Biochemist: Which surface of the target, RNA polymerase sigma-E factor, does this 71-residue minibinder cover?

The target sequence is: MSRREREFTAYVAERQVWLRRVAYLLCGDWHRADDLVQATVTQLFVKWRQARAADNVDAYVRTMLVRVYLGEQRGGWMARVRVTADVPDGAVGARDVEAAIDVRAALGAVPPRQRAALVLRYYCDLTNEQAAEVLGCSAGTVKSQTSRGLVALRRAMAVEA

The starting binder is: MSEERKEFTEEELEIVKRALRRVASGDTGDEEEREELMRDLSRIQDKYKDDPEDPMEAVELVLFLKVSLSQ

Co-folded model of the target and the binder:
Amino acid sequence: MSRREREFTAYVAERQVWLRRVAYLLCGDWHRADDLVQATVTQLFVKWRQARAADNVDAYVRTMLVRVYLGEQRGGWMARVRVTADVPDGAVGARDVEAAIDVRAALGAVPPRQRAALVLRYYCDLTNEQAAEVLGCSAGTVKSQTSRGLVALRRAMAVEA
Amino acid sequence: MSEERKEFTEEELEIVKRALRRVASGDTGDEEEREELMRDLSRIQDKYKDDPEDPMEAVELVLFLKVSLSQ
Repeated sequence: MSRREREFTAYVAERQVWLRRVAYLLCGDWHRADDLVQATVTQLFVKWRQARAADNVDAYVRTMLVRVYLGEQRGGWMARVRVTADVPDGAVGARDVEAAIDVRAALGAVPPRQRAALVLRYYCDLTNEQAAEVLGCSAGTVKSQTSRGLVALRRAMAVEA
Repeated sequence: MSEERKEFTEEELEIVKRALRRVASGDTGDEEEREELMRDLSRIQDKYKDDPEDPMEAVELVLFLKVSLSQ
């Protein structure tokens, strides 16, 4: 294994938790999130020289993850790869929090670009300008996408209030 | 949530409950209180970003609250 391959493997290992979490917030389930991470890591390996030369490697990788996600929503390989894992979930419900809010379903109701904008702005703590670079649009578009995403999210939460 | 409440301490749970009530009421309320809630939620979020456990219900809830209070 080359020095470059060792550096790449170490980078991915250190960021795996973070990558999986961003992917999960985008995809809404762990199987799709893991498929997204796998696709991103595969592409990152091909582009590792450019990625490691970037001023901010984490920003480069985050951009790649989000763009792979959005490309997949337009009919990419993820739509053709269905993984239905029979993972037994213990059916243990929480009973002591007033939040009987189905947040995961509500996030799933937000269209993909708007959801990506919300995740970038409020999970990744990016500015409108920084999120605009990731999404390939203007800062004004990010602002409108986050505003629409919030409306969609609130609408989904109000259904069972 | 499961019967095991690993995601939130009691103080964190109170912050989440206050944020939920504010979001649910639609009340604009005190702007300083909203800003304090946003800071507290960001602190909770930062705590979970490096946690190797997968408390994703908590992560999703905090994200929802931050988004909802951002307006």

Structural biologist: It covers a mostly helical surface, where target Leu25, Leu107, Leu118, Tyr122, Tyr123 and Leu153 form a hydrophobic patch, accompanied by the charged Arg21, Arg104 and Asp125. The binder's third helix lies on the patch, while its second helix and the connecting loop add hydrogen bonds. All structures and binding effects here are computed estimates, untested by experiment.

Biochemist: What happens in the first trial, with binder mutations p.Met56Tyr and p.Lys66His?

Structural biologist: They bring a large predicted loss. Binder Met56 originally nestles against target Arg21, Tyr24, Leu25 and Trp30, while binder Lys66 hydrogen-bonds to the target's Tyr122 backbone and pairs with its Asp125. The variant cannot be placed reliably. Tyrosine may be too bulky, or histidine too short and weakly charged.

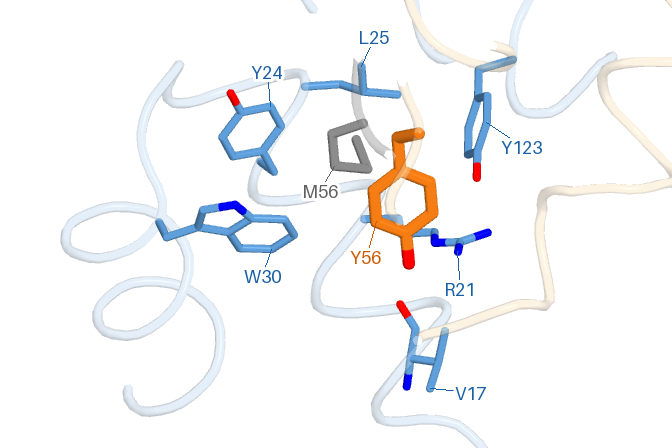
Mutation p.Met56Tyr is overlaid on the earlier pose near target Arg21, Tyr24, Leu25 and Trp30, with the old side chain gray, the new orange and target residues blue. The close-ups each come from a single predicted structure, whose polar contacts are dashed; the text follows the consensus of the predictions, so the two can differ.

Biochemist: What about p.Met1Ile with p.Lys66Phe?

Structural biologist: The pair is predicted to be strongly deleterious, and the binding mode becomes uncertain. Binder Met1 has no stable contact to lose, so suspicion falls on position 66, where phenylalanine can supply neither lysine's hydrogen bond nor its salt bridge.

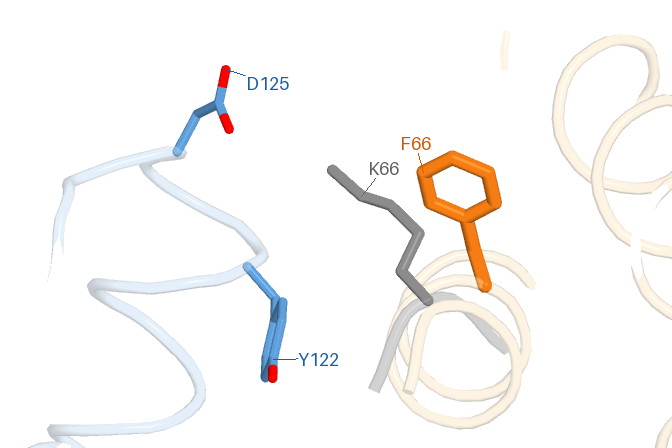
Mutation p.Lys66Phe is shown beside target Tyr122 and Asp125.

Biochemist: And p.Ser2Glu, p.Glu60Asn and p.Ser68Asn?

Structural biologist: The predicted loss is large, with no dependable arrangement of the complex. Beforehand, binder Glu60 rests against target Arg104 and Leu107, binder Ser68 grazes the surface, and Ser2 has no lasting contact. A shorter, uncharged residue at 60 may fit poorly, though its effect is not isolated.

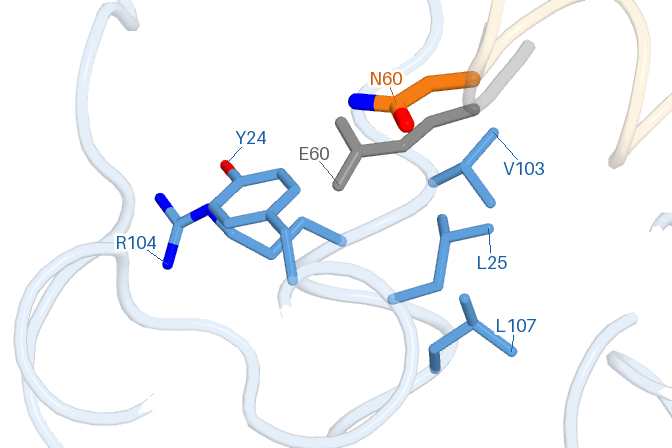
Mutation p.Glu60Asn appears with target Val103, Arg104 and Leu107.

Biochemist: How do p.Asp50Trp and p.Leu63Phe fare?

Structural biologist: They give a predicted gain, making this the best design so far. Binder Leu63 touches target Leu25, Tyr122 and Tyr123; phenylalanine also reaches Leu107, Leu118 and Val119, plausibly filling the hydrophobic patch better. In the binder's loop, Trp50 lies against target Trp18, whereas aspartate only brushes Arg21. Either mutation could contribute, and the gain comes despite binder Ser70 losing its hydrogen bond to target Tyr122.

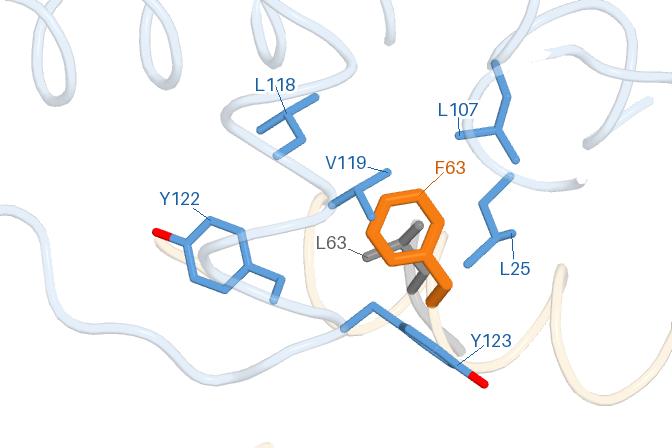
Mutation p.Leu63Phe sits among target Leu25, Leu107, Leu118, Val119, Tyr122 and Tyr123.

Biochemist: On that background, what do p.Leu13Tyr, p.Phe63Asn and p.Lys66Met do?

Structural biologist: A large loss is predicted, and the binder's placement is unresolved. Asparagine removes the ring from the hydrophobic patch, and methionine removes the charge facing target Asp125; either could be costly. Binder Leu13 has no regular target partner to begin with.

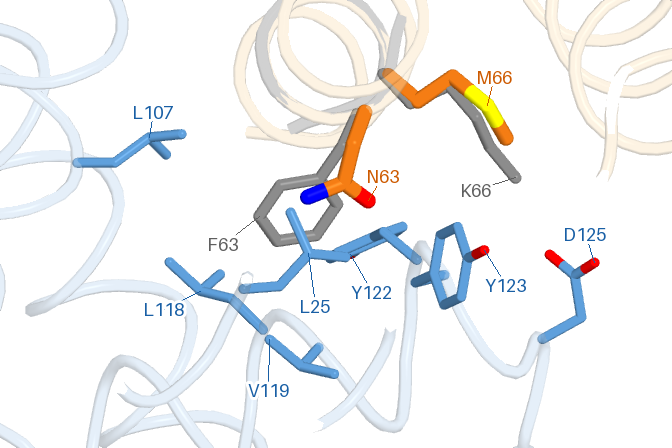
Mutations p.Phe63Asn and p.Lys66Met are overlaid on the earlier pose near target Leu118, Tyr122, Tyr123 and Asp125.

Biochemist: What comes of p.Arg5His and p.Leu13Pro?

Structural biologist: They are predicted to be deleterious. Neither position engages the target steadily before or after, so contacts do not explain it. Proline might disturb the binder's first helix.

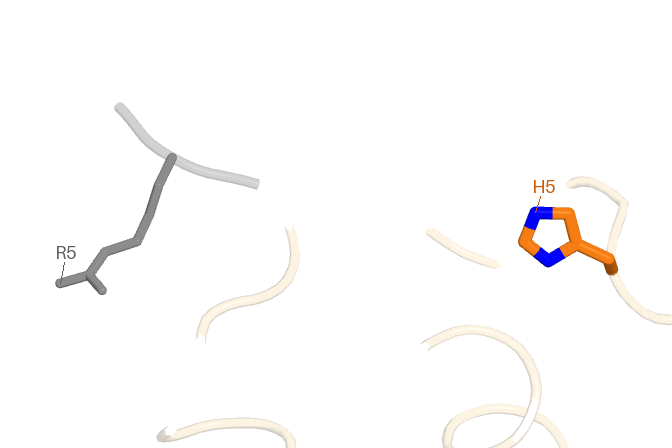
Mutation p.Arg5His is shown with the old binder overlaid on the new pose and no target residue nearby.

Biochemist: And p.Arg5Thr with p.Val67Leu?

Structural biologist: That trial shows a large predicted loss. Binder position 5 stays out of contact, while Leu67 keeps valine's target partners, Leu118, Tyr122 and Leu153, and adds Leu150. Binder Phe64, however, loses target Leu153. The larger leucine may unsettle neighboring packing, though these changes hardly explain so large an effect.

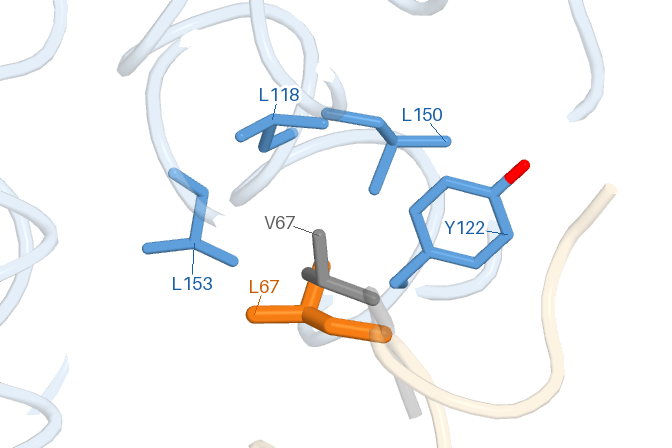
Mutation p.Val67Leu faces target Leu118, Tyr122, Leu150 and Leu153.

Biochemist: What about p.Arg5Glu, p.Trp50Asn and p.Asp54Tyr?

Structural biologist: Together they are predicted to be beneficial, and all three carry forward. Binder Asn50 only skims target Val17, Trp18 and Arg21, so tryptophan's packing appears dispensable. Binder position 54 keeps its backbone hydrogen bond to target Arg21, and position 5 remains unengaged. Elsewhere, the backbone of binder Lys49 gains a bond to that arginine, and binder Val23 meets target Met157. No single mutation can be credited.

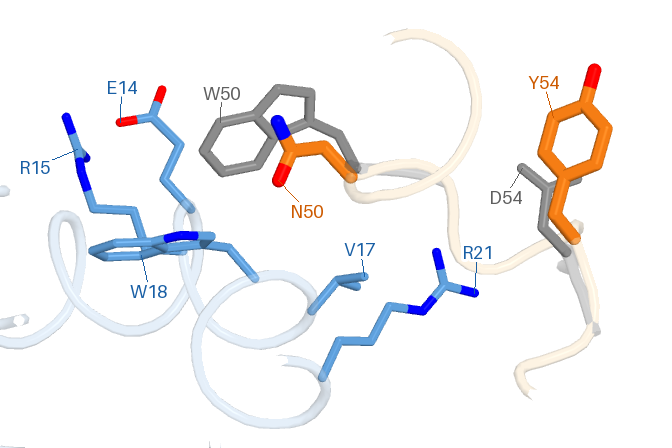
Mutations p.Trp50Asn and p.Asp54Tyr appear with target Val17, Trp18 and Arg21.

Biochemist: What does p.Val23Phe do alone?

Structural biologist: It produces a predicted loss. Both side chains touch target Met157 from the first helix, so the ring finds no new partner. Binder Gln45 switches its hydrogen bond from the target's Tyr122 backbone to that of Tyr123, suggesting that the added bulk shifts the fit.

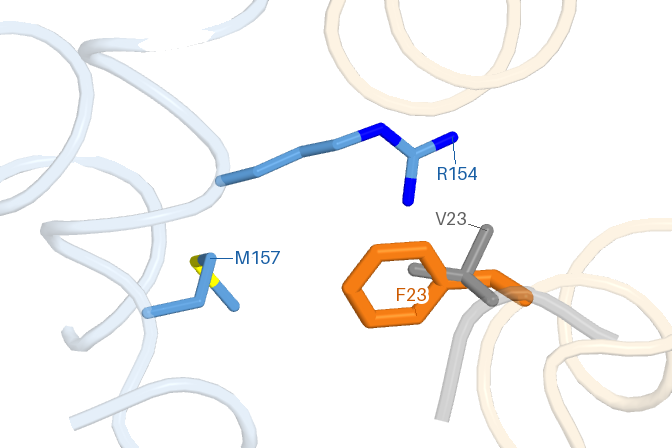
Mutation p.Val23Phe is shown near target Arg154 and Met157.

Biochemist: How about p.Tyr48Glu, p.Met56Gln and p.Glu57Ala?

Structural biologist: The prediction is strongly deleterious. Binder Gln56 hydrogen-bonds to target Arg21 but gives up methionine's contact with Leu25. Binder positions 57 and 60 both lose salt bridges to target Arg104, while 48 retains its backbone bond to target Arg21. Reduced hydrophobic packing and charge pairing may both matter.

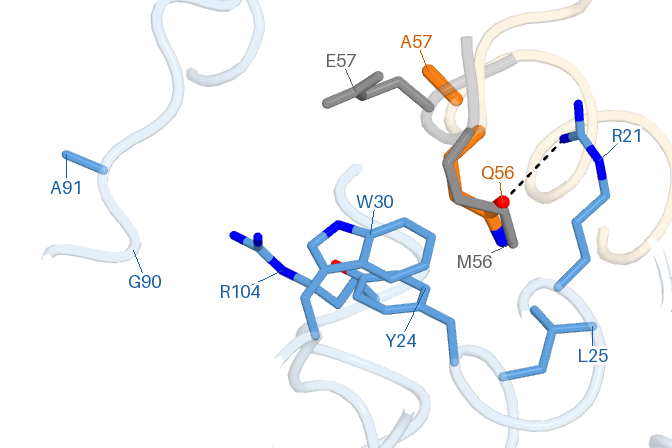
Mutations p.Met56Gln and p.Glu57Ala appear with target Arg21, Tyr24, Leu25, Trp30 and Arg104.

Biochemist: And p.Gln45Trp with p.Lys49Gln?

Structural biologist: They cause a large predicted loss, leaving no trustworthy model of the complex. The original second-helix residues both lean on target Tyr123 and hydrogen-bond to the target backbone, at Tyr122 and Tyr123 respectively. A bulky ring and a shorter, neutral side chain may not reproduce that geometry.

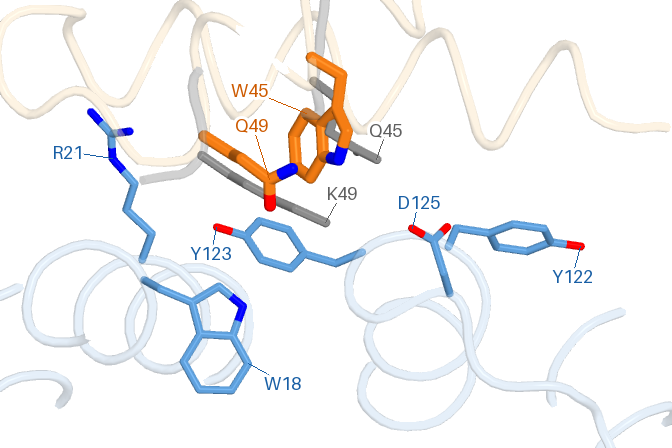
Mutations p.Gln45Trp and p.Lys49Gln are drawn with target Arg21, Tyr122, Tyr123 and Asp125.

Biochemist: What follows from p.Tyr48Thr and p.Glu60Tyr?

Structural biologist: A loss is predicted. Binder Tyr60 adds packing against target Leu25 and Val103 but forfeits the salt bridge to Arg104. Binder Thr48 preserves the backbone bond to target Arg21, although neighboring binder Lys49 loses its own. The rigid ring may fit awkwardly, or threonine may suit the helix poorly.

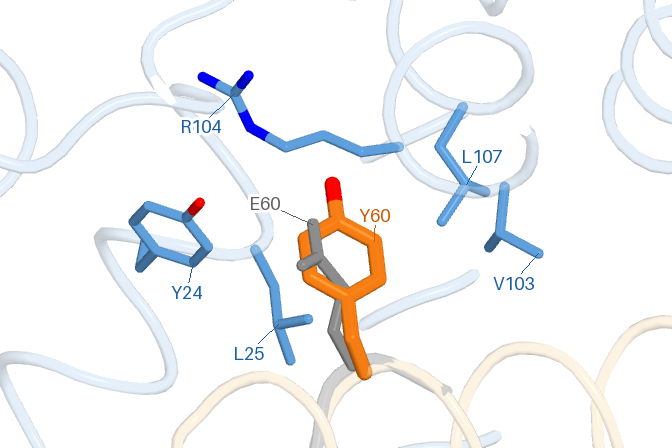
Mutation p.Glu60Tyr lies among target Tyr24, Leu25, Val103, Arg104 and Leu107.

Biochemist: What about p.Asp51Tyr and p.Glu57Leu?

Structural biologist: Here the predicted loss is large. Binder position 51 still bonds to target Arg21 through its backbone, while 57 trades a salt bridge with target Arg104 for contact with Ala100. Removing negative charges near these arginines may be responsible.

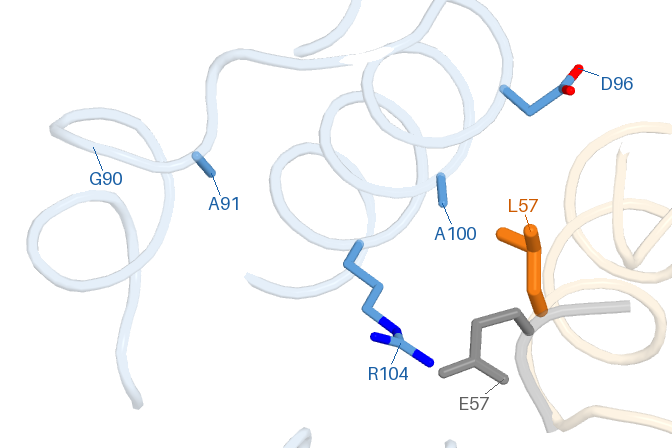
Mutation p.Glu57Leu is shown with target Asp96, Ala100 and Arg104.

Biochemist: How do p.Lys17Ile and p.Ser70Thr compare with the best design so far?

Structural biologist: They are predicted to be deleterious, with no clear local explanation. Binder position 17 makes no persistent contact, and 70 touches target Tyr122 either way. Farther off, binder Lys49 exchanges target Tyr123 for Trp18.

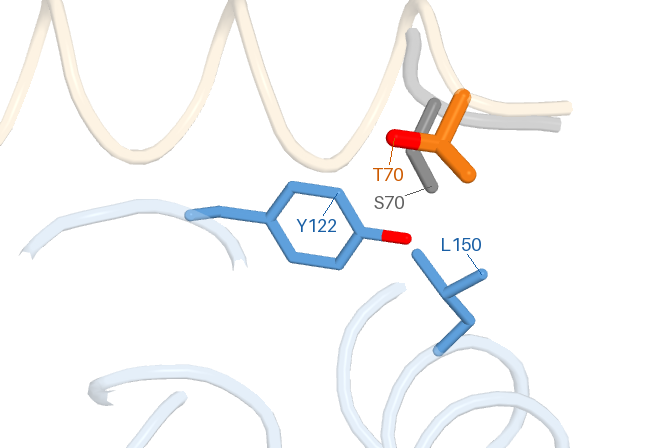
Mutation p.Ser70Thr appears beside target Tyr122 and Leu150.

Biochemist: And p.Gly29Ser with p.Glu60Met?

Structural biologist: This pair yields a predicted gain and is kept. Binder Met60 gives up glutamate's salt bridge and its contact with target Leu107, but lies against target Tyr24, Leu25, Val103 and Arg104. A flexible, nonpolar chain may suit this largely hydrophobic spot better than short, polar asparagine or rigid tyrosine. Binder position 29 stays off the interface, although an indirect contribution remains possible.

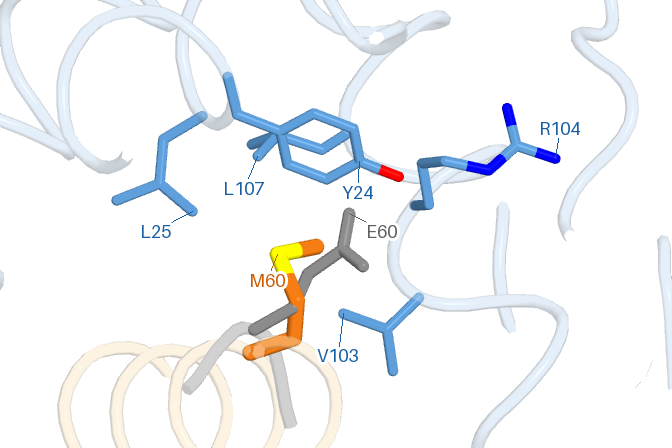
Mutation p.Glu60Met sits among target Tyr24, Leu25, Val103, Arg104 and Leu107.

Biochemist: What happens with p.Asn50His, p.Asp51Met and p.Phe63Ala?

Structural biologist: They are predicted to be strongly deleterious, and no convincing docking emerges. Alanine probably leaves a cavity where binder Phe63 fills the hydrophobic patch. The loop mutations near target Arg21 could also contribute.

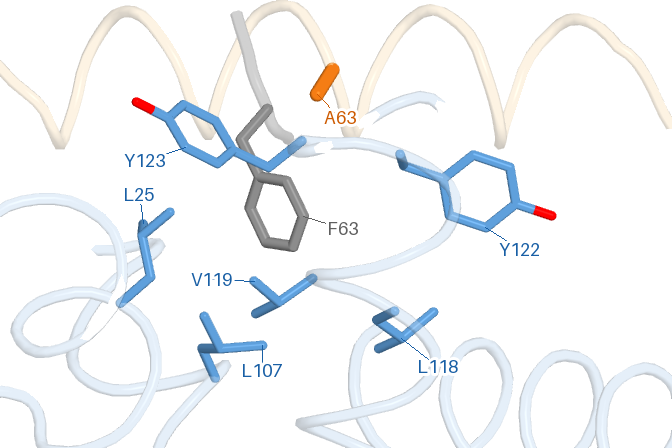
Mutation p.Phe63Ala is drawn with target Leu25, Leu107, Leu118, Val119, Tyr122 and Tyr123.

Biochemist: What about p.Val59Met and p.Phe64Ile?

Structural biologist: The result is a predicted loss. Binder position 59 still touches target Arg21 and Tyr123, and 64 still touches target Val103, Leu153 and Met157. Unchanged partners leave the result unexplained, though side-chain shape may matter.

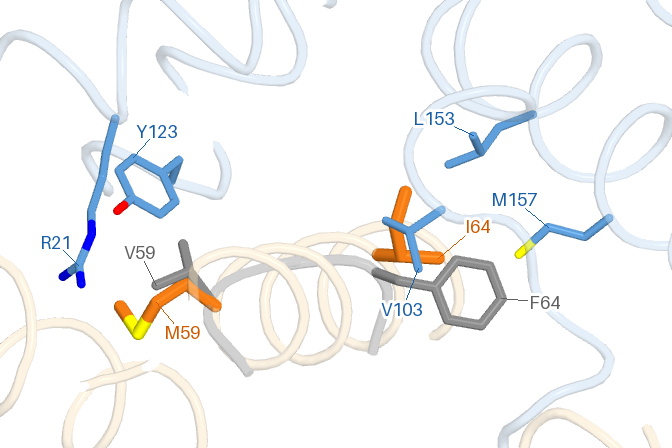
Mutations p.Val59Met and p.Phe64Ile appear with target Arg21, Val103, Tyr123, Leu153 and Met157.

Biochemist: What does p.Tyr48Ile do by itself?

Structural biologist: It is predicted to be beneficial and joins the best design so far. The backbone bond to target Arg21 persists, as it does with glutamate and threonine, so that bond cannot explain the gain. Binder Lys49 returns from target Trp18 to Tyr123, while binder Ser42 loses a hydrogen bond to target Asp125. Isoleucine may act indirectly, adjusting how the second helix sits.

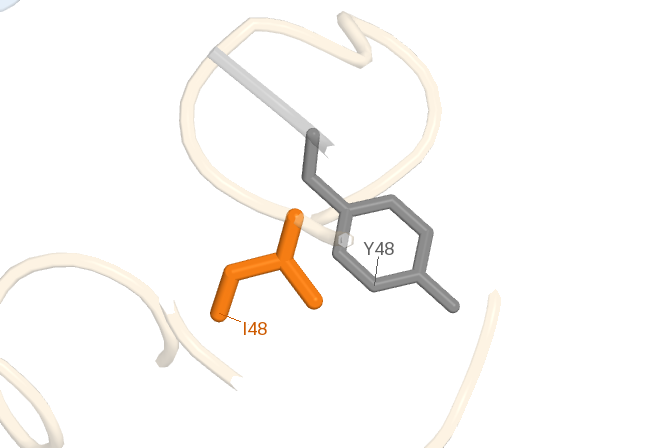
Mutation p.Tyr48Ile is shown with no target residue close enough to draw.

Biochemist: And p.Asn50Ser with p.Leu61Pro?

Structural biologist: They lead to a predicted loss. Binder Ser50 retains only a glancing contact with target Arg21. Binder Pro61, unlike leucine, touches target Ala100, but proline lacks a backbone amide hydrogen and may distort the third helix.

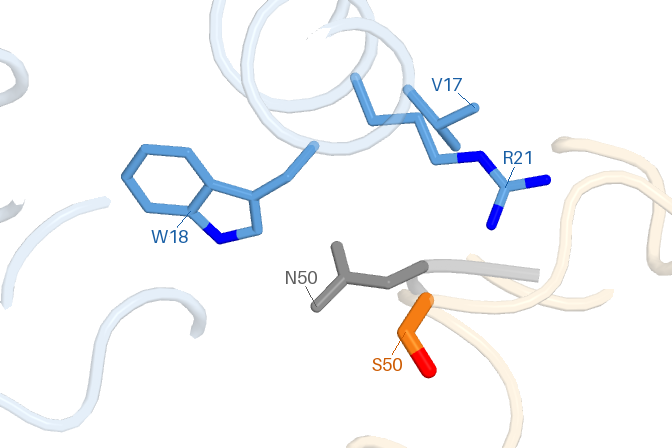
Mutation p.Asn50Ser is shown near target Val17, Trp18 and Arg21.

Biochemist: Which design is best overall?

Structural biologist: The one combining p.Arg5Glu, p.Gly29Ser, p.Tyr48Ile, p.Asp50Asn, p.Asp54Tyr, p.Glu60Met and p.Leu63Phe. It shows a large predicted gain over the start, with a confidently modeled interface.

Its sequence is: MSEEEKEFTEEELEIVKRALRRVASGDTSDEEEREELMRDLSRIQDKIKNDPEYPMEAVMLVFFLKVSLSQ

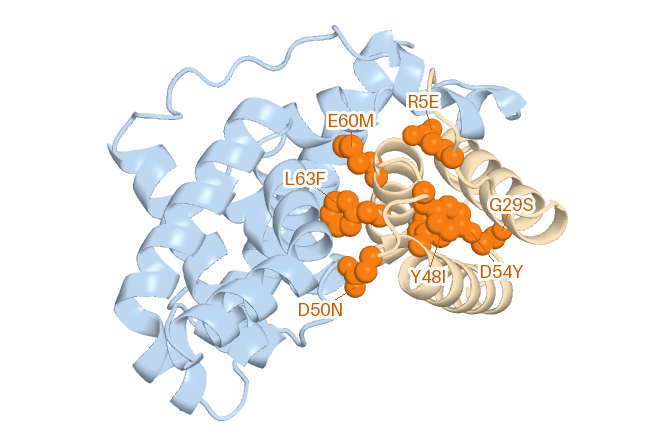
The whole final complex shows the target in pale blue, the binder in pale orange and side chains that differ from the start as orange spheres.

Biochemist: So what does this target want from a binder?

Structural biologist: The predictions favor a closely fitted hydrophobic face on the binder's third helix: phenylalanine at 63 to fill the central patch, flexible methionines at 56 and 60 beside target Tyr24 and Leu25, phenylalanine at 64, and compact valines at 59 and 67. Around it, they favor binder Gln45, Lys49 and Lys66 for hydrogen bonds to the target's Tyr122 and Tyr123 backbone, with both lysines pairing with target Asp125. The binder's backbone from 48 to 54 holds target Arg21, and isoleucine is preferred to tyrosine at 48.

They disfavor small or polar replacements at binder position 63, losing Lys66, extra bulk at 23 or 67, removing the acids at 51 and 57 together, and prolines within helices. Most of these preferences are inferred from combined mutations, and touching more of the target does not by itself ensure a predicted gain.